The target is a transmembrane protein from Aliidongia.

Target sequence: MPPTSLVEDTHWGVRVMKASILLPALALVAGPARAELISCPDQLAVEERVVQMPDGWQSFQNQAEHPLAGVSLFEGLPSEQATLVPDSSRKQGKRIITSRITSWNLPTSREGYWLACLYGGTGMVVARKLPDGVKSCRVESDATTDPPSPVRIECR

Starting binder sequence: MRFRSRIKGPNLVVFNDNGEEYIFPLKELLKMVDDDEDKKIIRDPPRYPGEIAYIVLKFLDDDDDDD

Structure prediction before any mutation:
């Protein structure tokens, strides 16, 4: 009579089974880069001066306050006048045009980018340098006004 | 290729990354463009050099023959 085969499972499992305790639940995953909303001042009060007065003339400023009239982007300082051409500028509205959406892609630039608020009746602008790493800006303007008025400015 | 723009006297100057300049007399741009809203932009050049350049470049691209 053959002996019953004894099954002795070899067995040395590692009983140290840690549920992987280093829970990768450190989901400090920052979501996608958040768009920054920018607000231009609705009005700009400026004092303007003629730098070189022509003989026989005098200068006077008859309007000091100027309404917001646009947004532009510059590569480098706005005073260097390298105004970016938008990648897109589209009118929206099917029967009646109600808005204009302008956008720029911003590839890395050693000079950086400046966003400028533009004002009616003056060449004076206010501007701020965009943080490095901003990759695009989008401006929505109310196209029912003349000039169209910026209502939302987002950079991301 | 990336374009920048500025107004210089009676002209729109569009320039690329290599510094090559393309010069468009502003009064000729008004003759090219039929859209009334685009004409308003072209009539205020110091404020809108980037937008005027966009309009011009798009117009020239649309006029290209498909040869």

All structures and binding outcomes described here are computational predictions, not measurements.

The first variant, Ser5→Asp + Arg47→Leu, scores far below the starting design, which remains the baseline. Ser5, in the binder's first strand, pairs backbone to backbone with target Thr83 and also hydrogen-bonds to that backbone through its hydroxyl. The binder's loop residue Arg47 lies against target Leu118 and Gly120 and bonds to the backbone of Tyr119. The variant cannot be placed reliably on the target, and either replacement could be responsible.

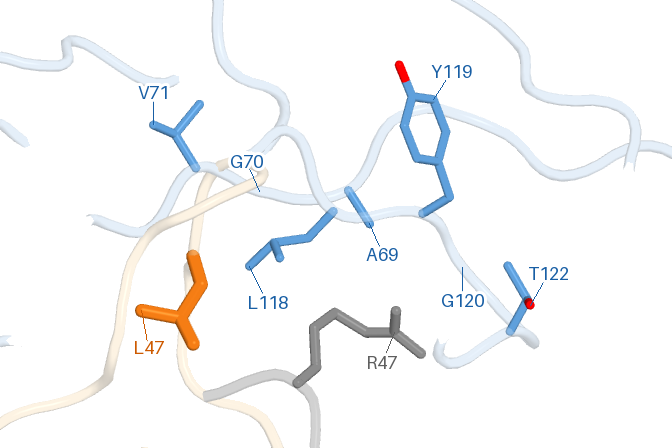
Arg47→Leu overlaid on the baseline pose, with the old side chain gray, the new one orange, and target residues including Leu118, Tyr119 and Gly120 blue. Only one of the repeated predictions is pictured each time, with dashes for its possible hydrogen bonds; only those that persist from model to model count as bonds in the text.

Tyr54→Phe, in the binder's third helix, leaves predicted affinity about the same and is not kept. Removing the hydroxyl costs a hydrogen bond to the backbone of target Ser89, but the ring still covers Pro86, Ser88 and Ser89 and now meets Asp87. The hydroxyl therefore seems dispensable here.

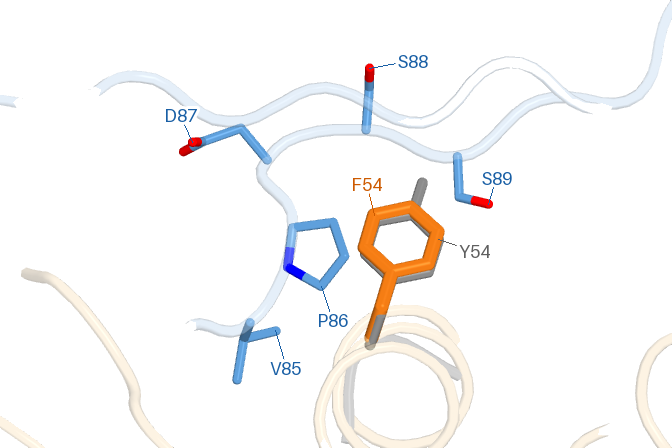
Tyr54→Phe beside target Pro86, Asp87, Ser88 and Ser89.

With Arg47→Leu + Glu51→Met, predicted affinity increases. Leu47 gives up the arginine's contacts and finds no lasting partner. In the third helix, however, Met51 rests against target Ser89, whereas the glutamate only grazed Pro86. A flexible, uncharged side chain may fit that surface better, although the two effects cannot be separated. Both replacements enter the baseline.

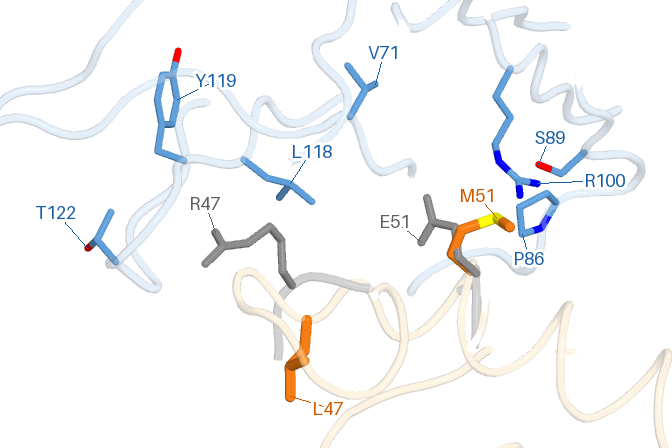
Arg47→Leu + Glu51→Met with target Pro86, Ser89, Leu118 and Tyr119.

Predicted binding is weaker with Arg6→Tyr, so the first strand keeps its arginine. Arg6 lies along target Gln81 and hydrogen-bonds to its backbone, while tyrosine hardly reaches that residue. The rigid ring probably cannot follow the target loop as a long, flexible hydrogen-bond donor can.

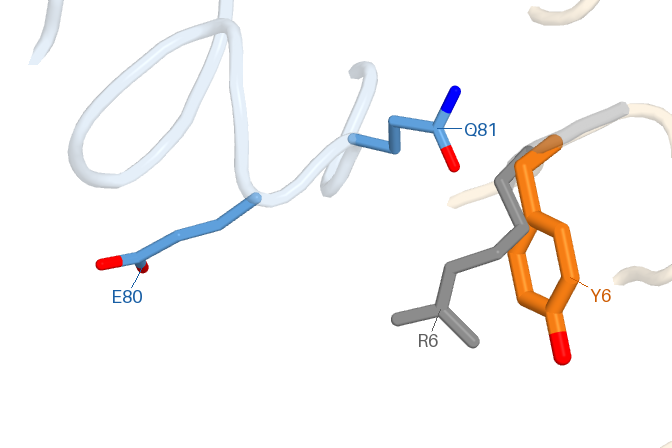
Arg6→Tyr near target Glu80 and Gln81.

Arg4→Met, in the same strand, scores about level with the baseline and is not adopted. The salt bridge to target Glu75 disappears, but methionine preserves the packing against Ala82 and Leu84 and adds Thr83. This suggests that the position can do without a positive charge when its side chain covers the target loop well.

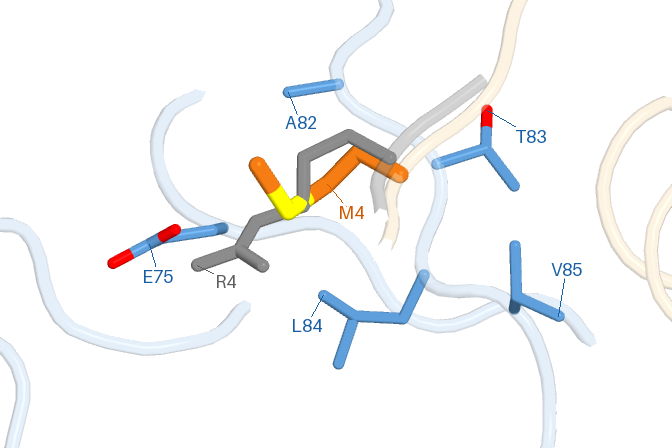
Arg4→Met among target Glu75, Ala82, Thr83 and Leu84.

For Ser5→Asp + Arg6→Asn + Ala53→Ile, predicted affinity is much lower, and the baseline stands. The original residues meet a single target loop: Ser5 bonds to Thr83, Arg6 bonds to Gln81, and Ala53, from the third helix, sits against Val85. No dependable complex emerges to show what goes amiss. Asp5 has now appeared in two large losses, which makes it a suspect without isolating it.

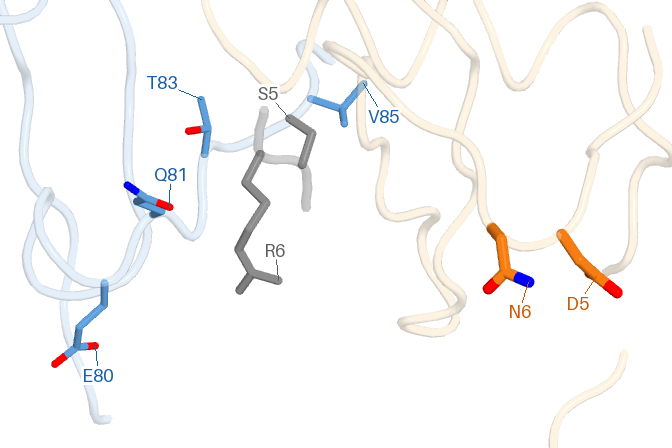
Ser5→Asp + Arg6→Asn overlaid on the baseline pose near target Gln81 and Thr83.

Arg4→Glu + Phe15→Leu scores far below the baseline and is discarded. Glu4 still touches target Ala82, but it puts a negative charge beside Glu75, where there was a salt bridge. In the binder's second strand, Leu15 loses the phenylalanine's contact with target Ala82. Since neutral methionine is tolerated at position 4, charge repulsion is a likelier cause than the missing salt bridge, and the lost ring may add to it.

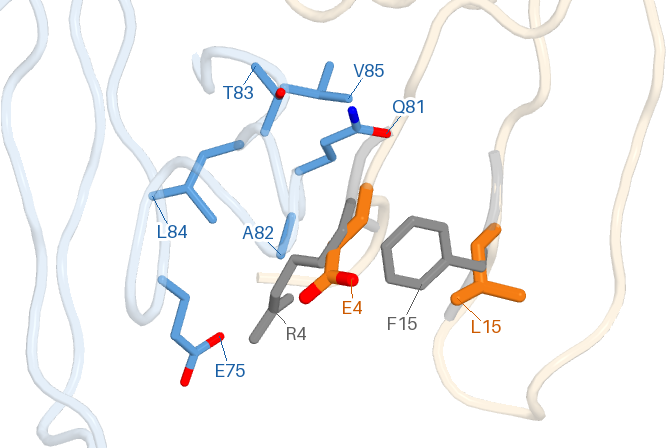
Arg4→Glu + Phe15→Leu with target Glu75, Ala82 and Leu84.

Glu37→Asn, in the binder's second helix, makes predicted binding stronger and is carried forward. The glutamate formed salt bridges with target Lys91 and Arg100. Asparagine stays against Lys91, touches Ile97, and hydrogen-bonds to Arg100 and the backbone of Ala143. Meanwhile, the binder's neighbouring Asp38 takes over both salt bridges. The gain plausibly arises because an amide can both donate and accept hydrogen bonds, adding contacts while a neighbour satisfies the charges.

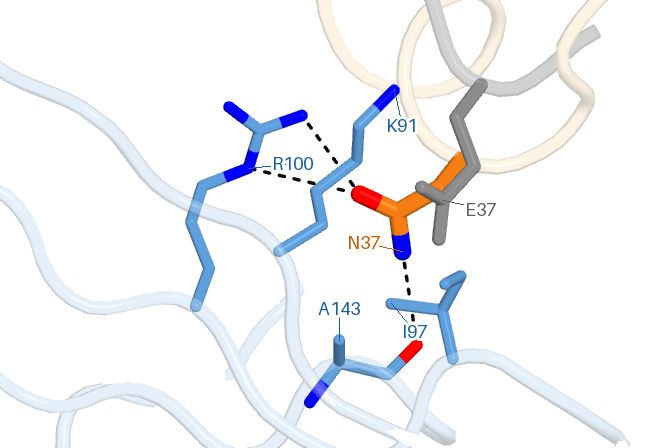
Glu37→Asn among target Lys91, Ile97, Arg100 and Ala143.

Under Tyr48→Arg + Ala53→Ile, predicted affinity decreases sharply, and neither replacement is kept. The binder's loop residue Tyr48 normally lies against target Ala69 and Leu118 and bonds to the Ala69 backbone, while Ala53 meets target Val85. Arginine may suit the nonpolar patch poorly, or isoleucine may crowd the valine. The modelled complex is too uncertain to decide between them.

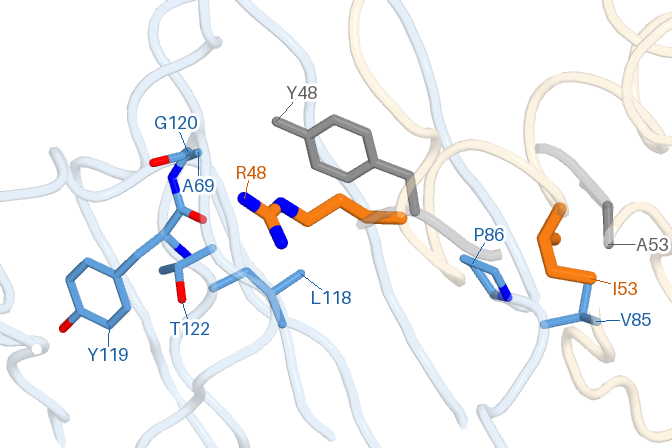
Tyr48→Arg + Ala53→Ile overlaid on the baseline pose near target Ala69, Val85 and Leu118.

Phe15→Val + Gly50→Arg + Tyr54→Ile gives much weaker predicted binding and is set aside. It removes two rings, one facing target Ala82 and the other covering Pro86, Ser88 and Ser89. It also puts a long, charged side chain in the third helix, where glycine only skims target residues Thr83 to Pro86. Lost packing and crowding are both plausible, but there is no trustworthy arrangement to inspect.

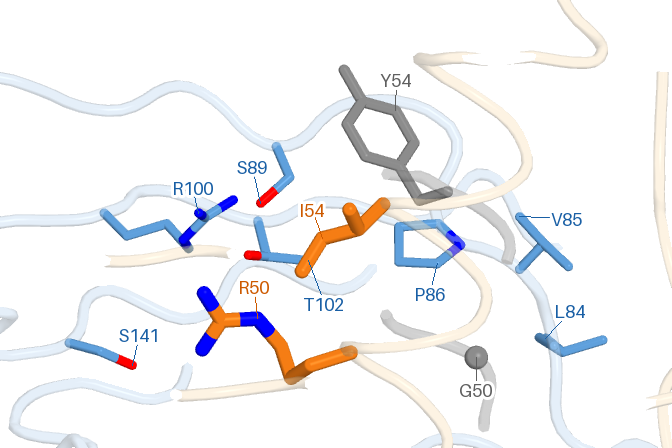
Gly50→Arg + Tyr54→Ile overlaid on the baseline pose near target Val85, Pro86, Ser89 and Arg100.

The variant Ser5→Asn + Tyr48→Leu scores far below the baseline, which is retained. Asparagine enlarges the residue paired with target Thr83, and leucine lacks the hydroxyl that bonds to the backbone of target Ala69. With both sites altered and no well-defined binding mode, the loss cannot be assigned to either one.

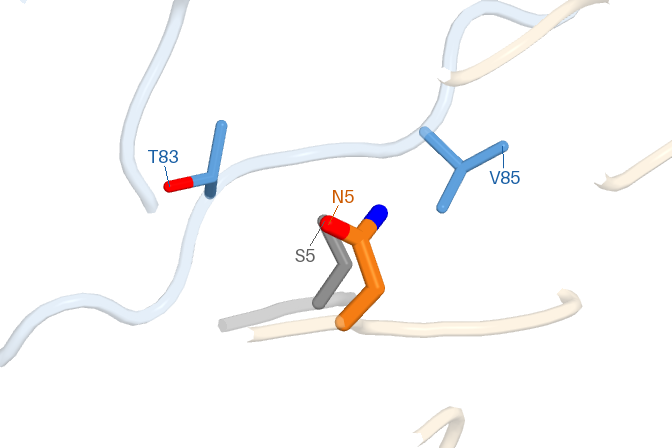
Ser5→Asn overlaid on the baseline pose beside target Thr83 and Val85.

Predicted affinity is much lower for Asp35→Glu + Asp38→Ile, so both aspartates stay. Asp35, in a binder loop, forms a salt bridge with target Lys91, and Asp38, in the second helix, pairs with both Lys91 and Arg100. The variant's placement is unreliable. On chemical grounds Ile38 is the likelier cause, since it removes a charge that Glu35 merely moves outward.

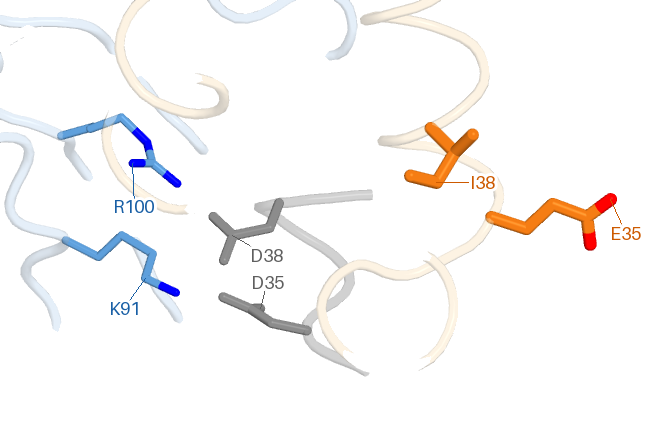
Asp35→Glu + Asp38→Ile overlaid on the baseline pose beside target Lys91 and Arg100.

With Arg2→Asn + Leu47→Val + Tyr54→His, predicted binding is weaker, and the baseline is unchanged. Near the binder's amino terminus, Asn2 loses the arginine's hydrogen bond to the backbone of target Asn105 and only brushes Pro107. Val47 touches target Leu118, as Leu47 does in the current baseline. His54 preserves the ring packing but bonds to the target backbone at Pro86 instead of Ser89. The shorter reach at position 2 may matter, as may a new approach of binder Asp17 to the like-charged target Glu75.

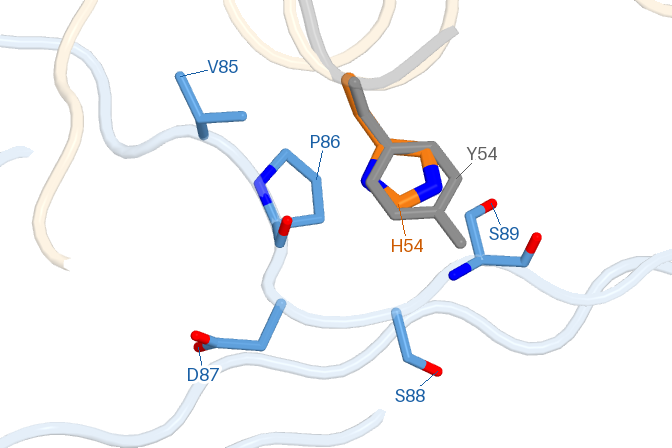
Tyr54→His beside target Pro86, Ser88 and Ser89.

Tyr48→Phe + Pro49→Ile scores below the baseline and is dropped. Without its hydroxyl, residue 48 loses the bond to target Ala69, and its ring trades Ala69 and Leu118 for Pro147. At the start of the third helix, Ile49 makes only glancing contact with target Thr83, against which proline was seated. The hydroxyl may hold the ring in place and the proline may shape the helix entrance, but this variant tests the two together.

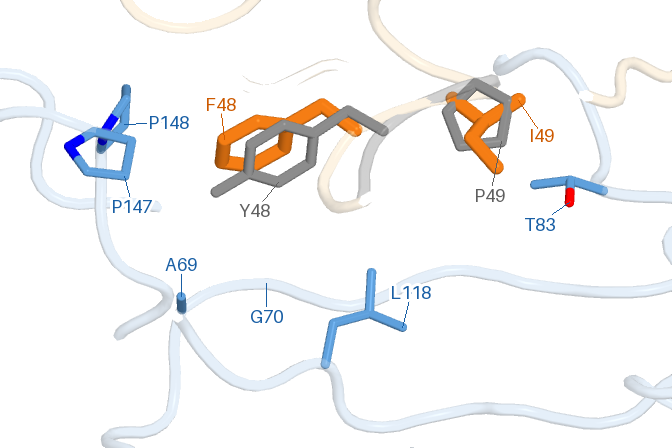
Tyr48→Phe + Pro49→Ile with target Ala69, Thr83, Leu118 and Pro147.

On its own, Ser5→Leu makes predicted affinity much lower, and serine is retained. In place of the hydrogen-bonded pairing with target Thr83, there is no credible docked structure. Aspartate, asparagine and leucine differ in polarity, yet all are larger than serine and all accompany large losses. The simplest inference is that there is little room where the two backbones meet.

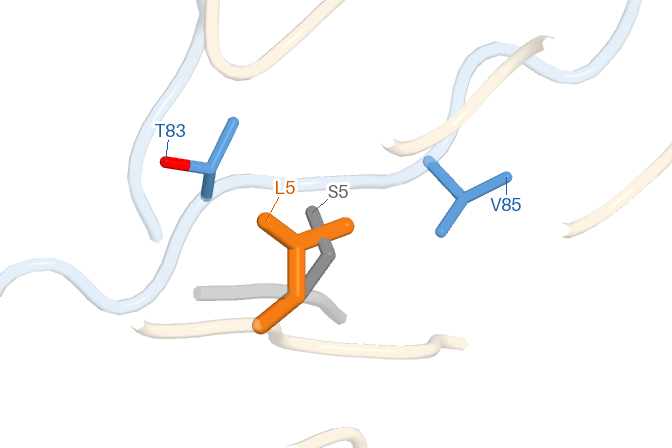
Ser5→Leu beside target Thr83 and Val85.

For Ala53→Val + Tyr54→Phe, predicted binding is far weaker, and the pair is rejected. These binder neighbours ordinarily cover target Val85, Pro86, Ser88 and Ser89, but the variant has no clear position on the target. Phe54 alone made little difference in the starting design, so suspicion falls on Val53. A branched side chain probably does not fit against Val85, which agrees with both variants containing Ile53.

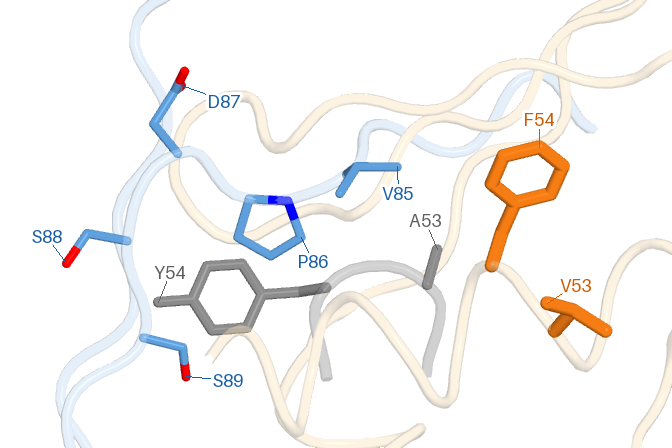
Ala53→Val + Tyr54→Phe overlaid on the baseline pose along target Val85 to Ser89.

Predicted affinity decreases with Phe15→Asn, and the second strand keeps its phenylalanine. The ring rests on target Ala82, whereas asparagine makes no persistent contact. Hydrogen bonds from binder Arg2 and Ser5 to the target backbone also disappear. A large nonpolar group here may help seat the first strand, consistent with the losses in the variants containing Leu15 or Val15.

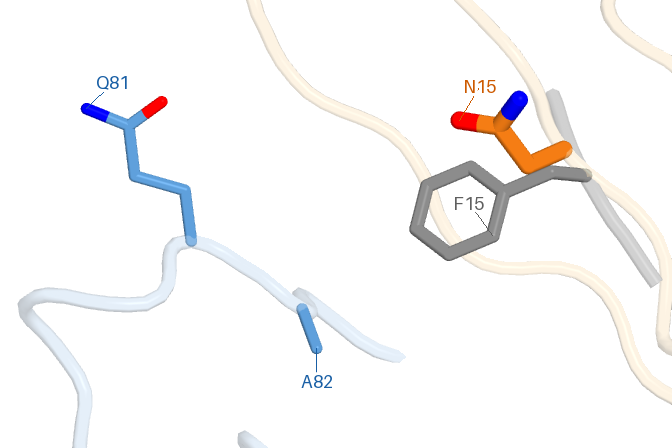
Phe15→Asn near target Gln81 and Ala82.

Arg4→Tyr + Ile41→Tyr + Leu47→Lys scores above the baseline, and all three replacements are adopted. Tyr4 exchanges the salt bridge with target Glu75 for a hydrogen bond and spreads across Glu75, Ala82, Thr83 and Leu84. In the second helix, Tyr41 lies against target Arg100 and Pro148, where isoleucine scarcely reached Arg100. Lys47 keeps the contact with target Leu118 while its amine bonds to the backbones of Tyr119 and Thr122. Each site gains contacts, so none can take sole credit. Binder Ser5 loses its side-chain hydrogen bond, suggesting that its small size matters more than its hydroxyl.

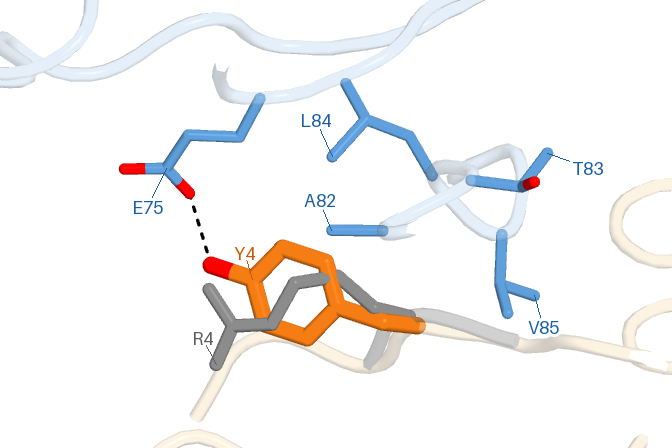
Arg4→Tyr among target Glu75, Ala82, Thr83 and Leu84.

With Asp38→Asn, predicted affinity decreases steeply, so the aspartate remains. Asparagine has nearly the same shape but no charge. It loses the salt bridges to target Lys91 and Arg100 and keeps only a faint contact with the arginine. Binder Tyr41 and Met51 also lose their packing against Arg100, which suggests that the carboxylate holds this flexible side chain where other residues can meet it.

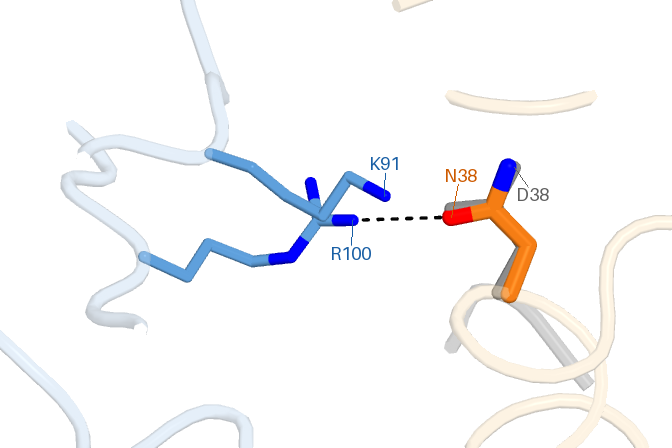
Asp38→Asn beside target Lys91 and Arg100.

The best design overall carries Arg4→Tyr + Glu37→Asn + Ile41→Tyr + Arg47→Lys + Glu51→Met relative to the start. Its predicted binding is far stronger than that of the starting design, and its interface is modelled with confidence.

Final binder sequence: MRFYSRIKGPNLVVFNDNGEEYIFPLKELLKMVDDDNDKKYIRDPPKYPGMIAYIVLKFLDDDDDDD

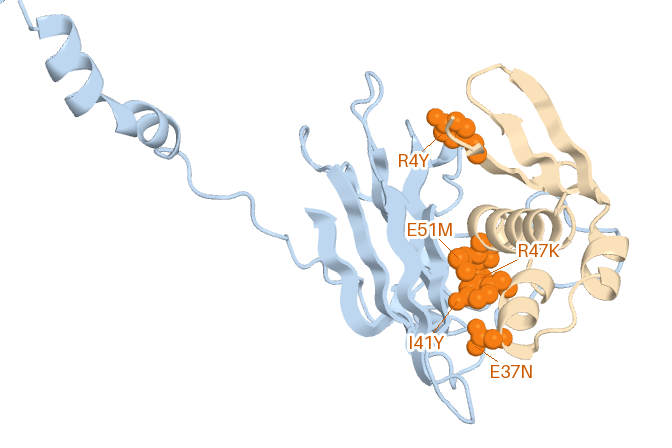
The whole final complex, with the target pale blue, the binder pale orange, and side chains that differ from the start shown as orange spheres.

The predictions favour a binder whose first strand pairs with the target loop, joining the backbones of binder Phe3 and Ser5 to target Val85 and Thr83. Small residues, Ser5 and Ala53, appear to allow this close approach. Around them, rings provide coverage: Phe15 on target Ala82, and tyrosine or phenylalanine at position 54 over target Pro86, Ser88 and Ser89. Binder position 4 accepts arginine, methionine or tyrosine, all long enough to lie across the loop.

At target Lys91 and Arg100, the predictions favour a negative charge at binder position 38 with a neutral amide beside it at 37. Tyr41 and Met51 add packing nearby, although each arrived with other replacements. The same caution applies to binder Lys47 and to the case for keeping Tyr48 and Pro49, none of which was tested alone. Lys47 and Tyr48 both combine contact with target Leu118 and hydrogen bonds to the target backbone. The changes to avoid in the binder are added bulk at 5 and probably 53, loss of the charge at 38, loss of the ring at 15, tyrosine in place of Arg6, and probably an acidic residue at 4, facing target Glu75.